# A nanobody against a peptidase C39 domain

A lysine sits on a short helix of this peptidase C39 domain-containing protein, offering both a positive tip and a long, greasy stem. Beside it lie a valine and a serine, with loops and strands on either side. All structures and binding effects described here come from computation, and none is an experimental result.

Target sequence: MKNPQTRALMIGKYGCLAMCYLYCMGIIPESEGEMIKHISTAMDKGLLDEECTVLNASALLHFFTGKNWHVEKKEIKDISRIKGPTPVRYVYFDEKGKEHGHWVVVEDGKIVFNSISNSVCVKIGKPASARIITLYK

Starting nanobody: QVKLQESGGGLVQPGGSLRLSCASSVPILSIDLIGWYRQAPGKQRELVAGIVNGDHTIYADSVKGRFTISRDDAKNTVFLQMNSLTTEDTAVYYCNAFVSRFFRSADYWGQGTQVTVSS

Co-folded model of the target and the binder:
Amino acid sequence: MKNPQTRALMIGKYGCLAMCYLYCMGIIPESEGEMIKHISTAMDKGLLDEECTVLNASALLHFFTGKNWHVEKKEIKDISRIKGPTPVRYVYFDEKGKEHGHWVVVEDGKIVFNSISNSVCVKIGKPASARIITLYK
Amino acid sequence: QVKLQESGGGLVQPGGSLRLSCASSVPILSIDLIGWYRQAPGKQRELVAGIVNGDHTIYADSVKGRFTISRDDAKNTVFLQMNSLTTEDTAVYYCNAFVSRFFRSADYWGQGTQVTVSS
Repeated sequence: MKNPQTRALMIGKYGCLAMCYLYCMGIIPESEGEMIKHISTAMDKGLLDEECTVLNASALLHFFTGKNWHVEKKEIKDISRIKGPTPVRYVYFDEKGKEHGHWVVVEDGKIVFNSISNSVCVKIGKPASARIITLYK
Repeated sequence: QVKLQESGGGLVQPGGSLRLSCASSVPILSIDLIGWYRQAPGKQRELVAGIVNGDHTIYADSVKGRFTISRDDAKNTVFLQMNSLTTEDTAVYYCNAFVSRFFRSADYWGQGTQVTVSS
């Protein structure tokens, strides 16, 4: 993907999980452009595909921090017991039954980061799954 | 800043129809979710229908097949066509625009319009 405008659109549309990982690692961009630059660099390194799919979460987190992380997928029904910064997927279903999802970061039972894409999922949807991040020693 | 002006509420008999309008001060396509909530006395405000990102529609289960949300982008207006009304549809109907920006979001509400379904 060589067109910068096309890449920026793909990051805005599909990059919410990668953005959540950046946030959880303490990399909090001050602008949309700075966020896009971080995600674009990870794509150049082969850590995300052209649709911003996180190919290996531990490898992505290692690239961001230099540390070894474990990431576990967990189904959840609410966010009340989530303590540390954790990516959480909110979902809703449209009139045709199609699932729409969006990732946010939850900390201390509250949403602390939400990108601009698909924020409607938070307004009208429910939490469905989380990515539990723990540090290896 | 999004300003919303509802119209079209009123009194109607069971089985009747009403069409609500909501004029927006900004283009519909600039709004991430625009649509209708309703609040009956003693109940919580609930989503009725909405247009998401100018792309697809959503409906509460209780109104599917009876209500249709639509828009006129040139007039910055959304409509709620309400057919086959029952007394259970009696409520104040509010237009809502949800706008999300990078790191921020906001809700904008109209003043509401009363819909009363009674014999």

Residues are numbered sequentially along each chain, not by an antibody scheme. Every swap is in the nanobody, and each mutant is compared with the parent, the best design up to that point.

## The helix around the target's K123

What does F98→P do in CDR3? It makes the modelled interaction much weaker. The parent's F98 lies against the target's S119, V120 and K123, while the mutant has no reliable placement. Proline removes the aromatic face and restricts the backbone, and either could be responsible.

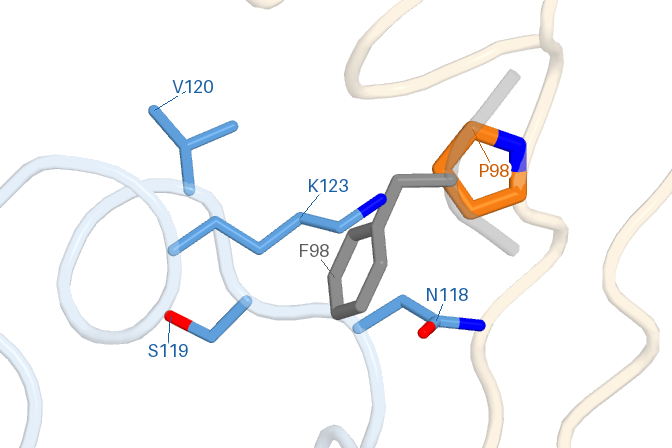
F98→P near the target's S119, V120 and K123, with the old side chain gray, the new one orange and target residues blue. In every panel, a dashed line is a polar contact in that particular model; a bond that most other predictions lack is treated as absent in the text.

How does V52→L/I58→W/F98→E fare? The modelled interaction weakens sharply, and no dependable pose emerges. In the parent, V52 touches the target's V120, and I58 meets its Y92, D94 and I124. Enlarging both CDR2 residues may crowd the site, and glutamate replaces a packing ring with a charge, but these effects cannot be separated.

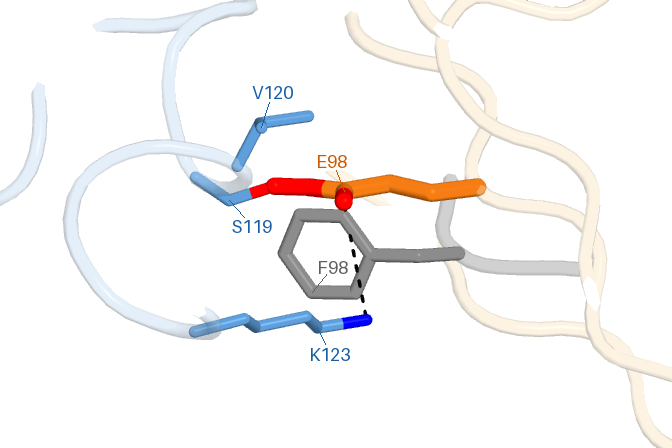
F98→E beside the target's S119, V120 and K123.

What comes of L33→R in CDR1? The result is a far weaker modelled interaction, with no convincing pose. Leucine rests on the target's V120 and K123, so arginine probably spoils nonpolar packing while bringing two positive charges together.

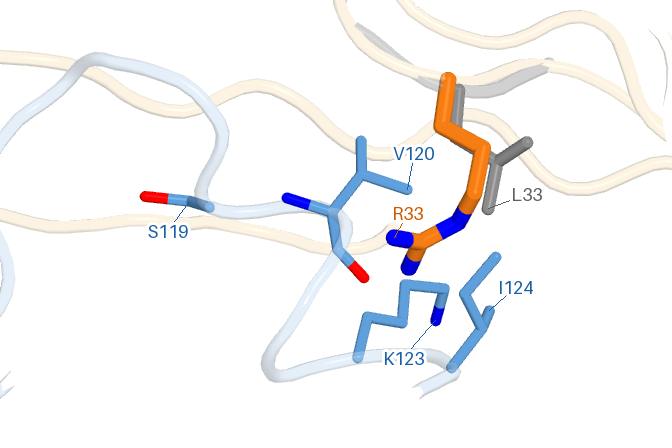
L33→R, laid onto the parent's pose, near the target's V120 and K123.

## The tip of CDR3

What happens with F102→V? The modelled interaction stays about the same, and the parent is kept. Phenylalanine reaches the target's S31, E32, M35 and I116, whereas valine reaches only E32 and I116. New packing between the nanobody's framework Y37 and the target's K123 may offset the loss.

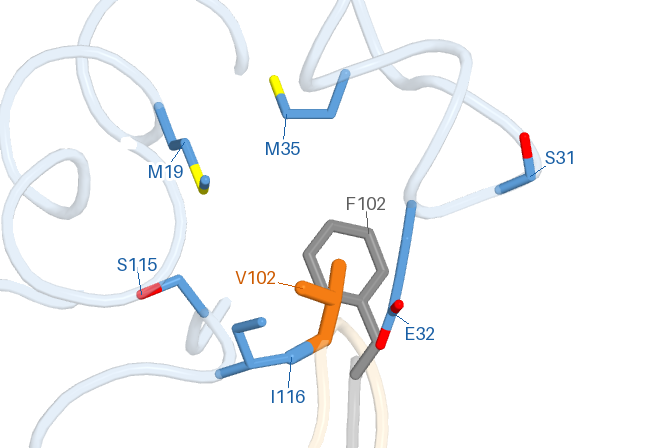
F102→V among the target's S31, E32, M35 and I116.

Does S100→A make a difference? Hardly any shows in the modelled interaction, so serine stays. Its hydrogen bond to the target's S119 gives way to alanine packing on I116, and the nanobody's F102 and F103 gain contacts as V52 and H56 lose some. The exchanges appear to balance.

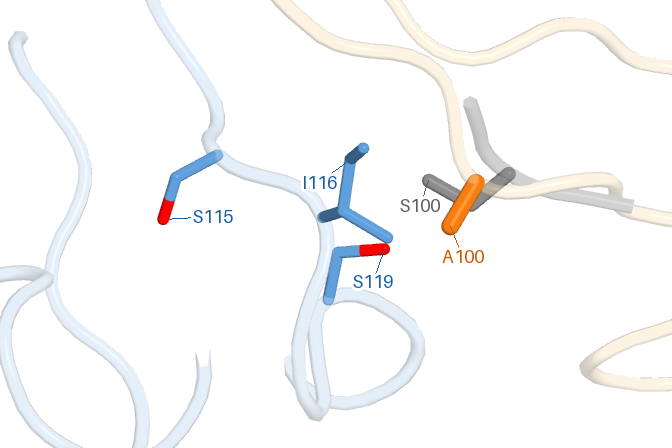
S100→A near the target's I116 and S119.

And F103→R? The modelled interaction gets stronger, and this mutant becomes the parent. Phenylalanine packs against the target's P29 and F113. Arginine keeps the F113 contact, forms a salt bridge with E30 and hydrogen-bonds to the P29 backbone, while its own backbone bonds to that of N114. A long stem with a charged end seems to suit this partly greasy, partly acidic spot.

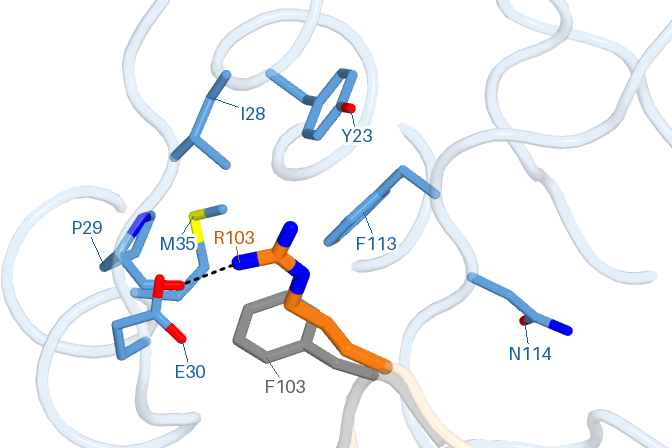
F103→R with the target's P29, E30, F113 and N114.

## Around the target's S119 and V120

Where does L33→I/H56→L/S100→W lead? It leads to a much weaker modelled interaction and an uncertain placement. The swaps reshape the side chain on the target's V120 and K123, remove the histidine that hydrogen-bonds to its Y92, and put a bulky ring where serine bonds to its S119. Any of the three could contribute.

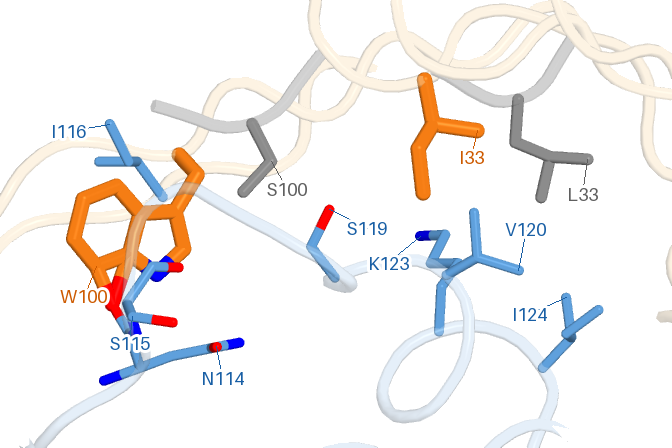
L33→I and S100→W near the target's I116, S119, V120 and K123.

What is the effect of D32→A in CDR1? The modelled interaction gets weaker. Both side chains only graze the target's V120, so direct contact explains little. The nanobody's F102 loses its packing on the target's I116, which suggests an indirect effect on the loops.

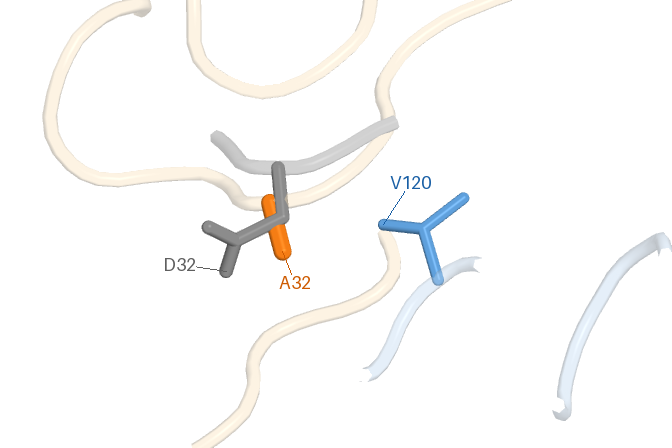
D32→A beside the target's V120.

How does F98→W compare with the parent? Its modelled interaction is weaker. Tryptophan keeps the target's K123 and reaches V122, but gives up S119 and V120. The nanobody's H56 and F102 also lose packing, on the target's Y92 and I116 respectively, as though the larger ring shifts the fit.

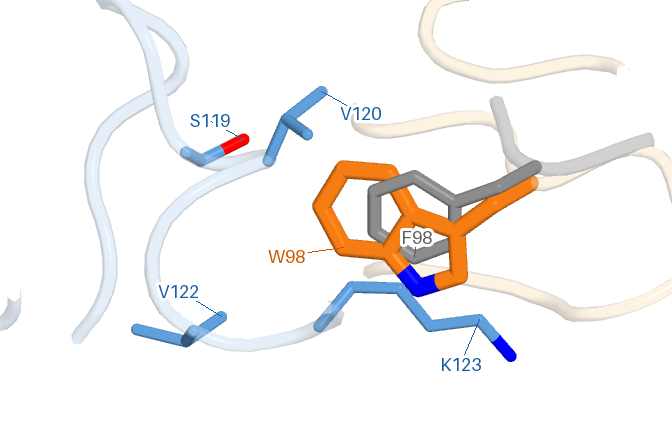
F98→W against the target's S119, V120, V122 and K123.

## CDR2 and the span of CDR3

What does I58→Q/F98→W/F102→W bring? It strengthens the modelled interaction, and all three swaps pass into the new parent. Q58 keeps packing on the target's Y92 and trades contact with D94 and I124 for a hydrogen bond to the F93 backbone. W98 now covers the target's S119, V120, V122 and K123, and hydrogen-bonds to S119.

W102 adds the target's M19 and S115 to the phenylalanine's contacts and bonds to the P29 backbone. Elsewhere, the nanobody's Y59 and K64 engage the target's E95, and S100 bonds to the I116 backbone, while H56 and T57 lose contacts. Tryptophan's broad ring and hydrogen-bond donor plausibly help, but this mutant cannot assign credit to one swap.

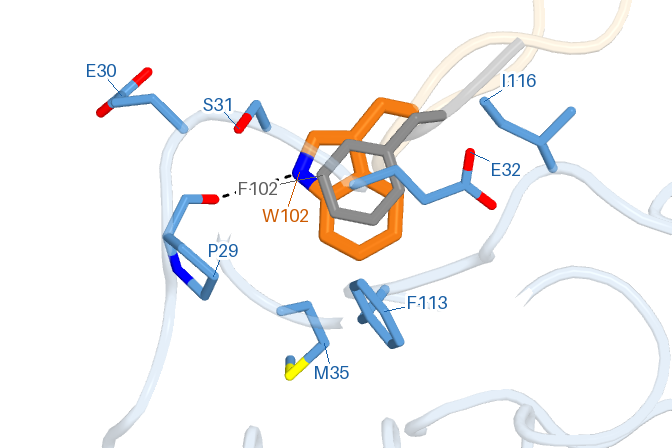
F102→W among the target's P29, E32, M35, F113 and I116.

What about Y59→R in CDR2? The modelled interaction grows stronger, and the swap is carried forward. Arginine retains tyrosine's packing and backbone hydrogen bond with the target's E95 and adds a salt bridge. The nanobody's K64 gives up its own bridge to E95 and packs there instead, so arginine may simply be the better-placed partner.

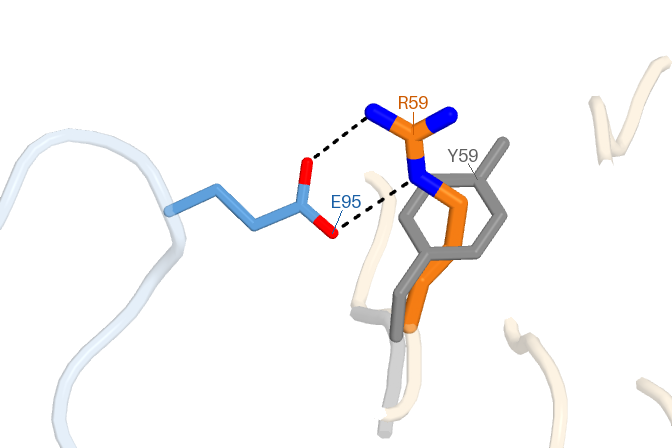
Y59→R beside the target's E95.

How does the complex respond to W102→Y/S105→G/D107→Y? The modelled interaction becomes far weaker, leaving no trustworthy pose. These CDR3 swaps shrink the ring on the target's M35 and F113, remove a hydroxyl that bonds to its S119, and take away the acid paired with its K123. Their separate costs are unknown.

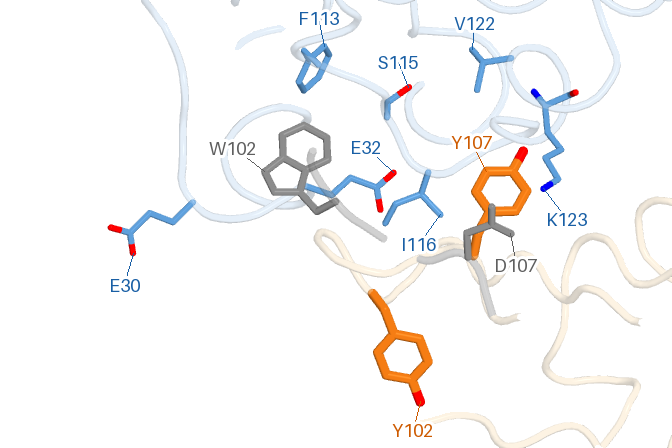
W102→Y and D107→Y, laid onto the parent's pose, near the target's F113, I116 and K123.

Does D55→E change anything? The modelled interaction is essentially level, and the parent stands. Neither acid makes lasting contact with the target, so the extra length at this CDR2 position probably has nothing to act on.

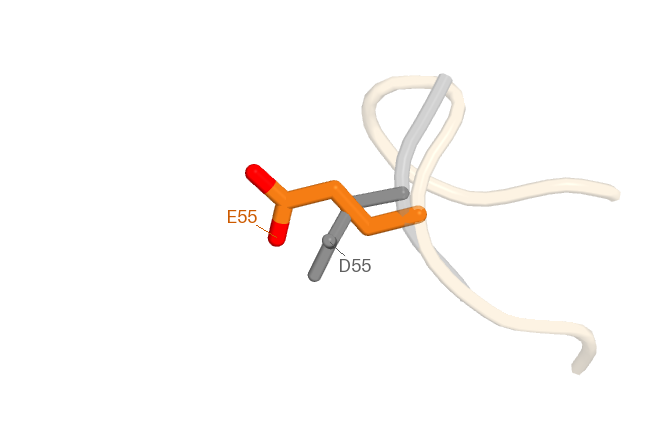
D55→E, with no target residue close enough to be drawn.

## The target's loop from N114 to the helix

What follows from D32→N? A weaker modelled interaction follows. Aspartate skims the target's V120, and asparagine brushes I116 and S119 as well. Meanwhile the nanobody's W98 and S100 lose hydrogen bonds to the target's S119 and I116 backbone, respectively. Since alanine also weakens predicted binding, the negative charge may help organize the interface, though the contacts do not show how.

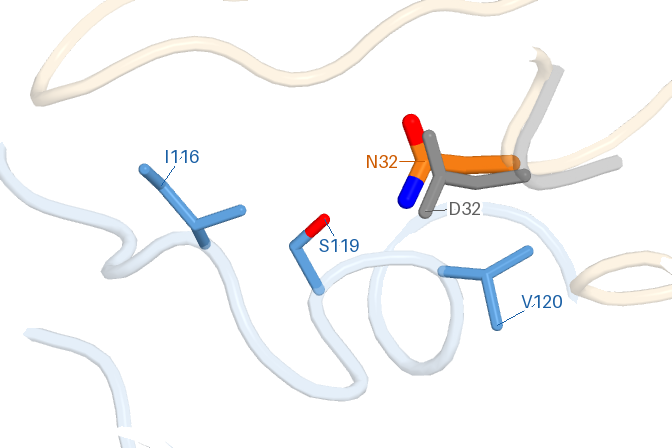
D32→N near the target's I116, S119 and V120.

How does R103→I turn out? It weakens the modelled interaction. Both residues pack on the target's F113, but the backbone hydrogen bond to its N114 disappears, as do the same W98 and S100 bonds. Arginine no longer bridges to the target's E30 in this parent, so its advantage may lie in how it positions CDR3.

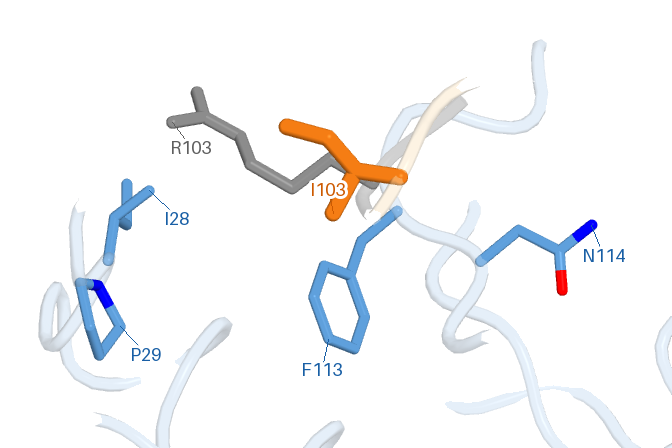
R103→I near the target's F113 and N114.

What does W98→F do at this stage? The modelled interaction gets weaker. Phenylalanine still touches the target's S119 and K123, but loses V120, V122 and the hydrogen bond to S119. The nanobody's S100 and S105 each lose a hydrogen bond too. Tryptophan is therefore favored here despite its earlier cost, which suggests that its fit depends on the accompanying swaps.

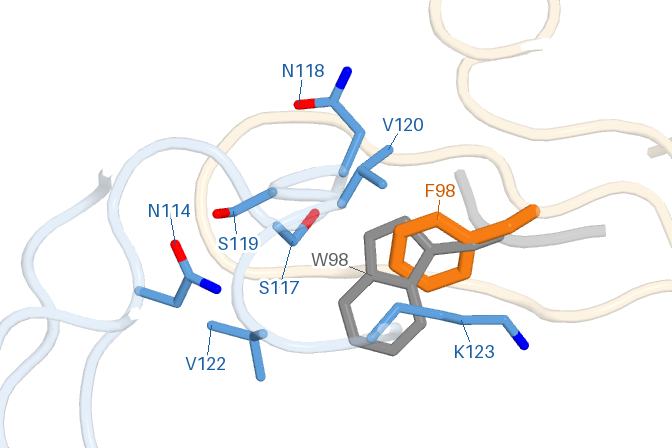
W98→F against the target's S119, V120, V122 and K123.

And what of S100→T? The modelled interaction comes out weaker. Threonine keeps the hydrogen bond to the target's S119 but loses the one to the I116 backbone, and the nanobody's W98 and W102 shed some packing. Alanine was tolerated in an earlier parent, so the likely trouble is the bulk of the added methyl group.

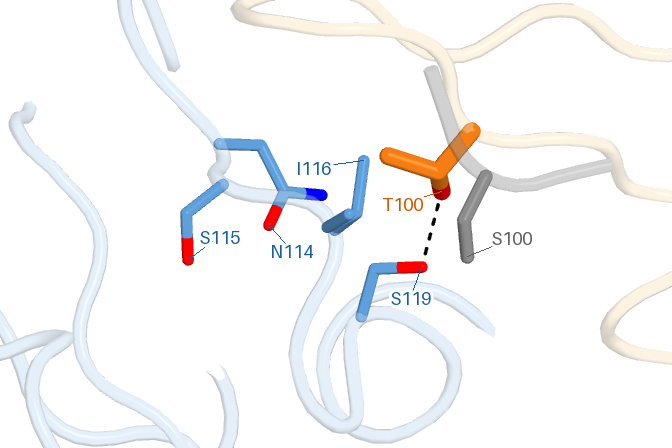
S100→T near the target's I116 and S119.

## The whole interface

The best design carries I58→Q/Y59→R/F98→W/F102→W/F103→R. Its modelled interaction is far stronger than that of the starting nanobody, although the predicted interface is only moderately confident.

Final nanobody: QVKLQESGGGLVQPGGSLRLSCASSVPILSIDLIGWYRQAPGKQRELVAGIVNGDHTQRADSVKGRFTISRDDAKNTVFLQMNSLTTEDTAVYYCNAWVSRWRRSADYWGQGTQVTVSS

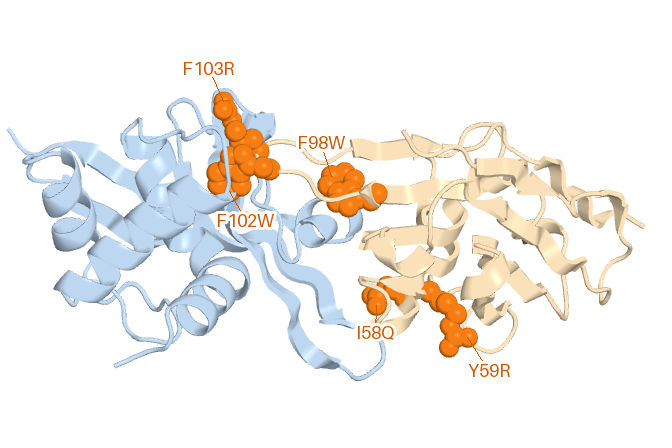
The final complex, with the target pale blue, the nanobody pale orange and the side chains that differ from the start shown as orange spheres.

What does this target want from a binder? On its S119–K123 helix, the predictions favor nonpolar cover from the nanobody's L33 and an aromatic at 98, with tryptophan preferred in the final setting. The nanobody's D107 supplies an opposite charge for the target's K123, though it is never changed alone.

Along the target's F113–I116 stretch, the predictions favor a small residue at nanobody position 100 and arginine at 103. W102 makes broad contact there and with M35, but its own contribution is not isolated. On the strand side, the nanobody's H56 and Q58 offer hydrogen bonds to the target's Y92 and F93 backbone, and arginine at 59 is favored opposite E95.

The predictions argue against arginine at nanobody position 33, proline at 98, threonine at 100, isoleucine at 103, and replacing D32 with alanine or asparagine, even though that aspartate scarcely meets the target.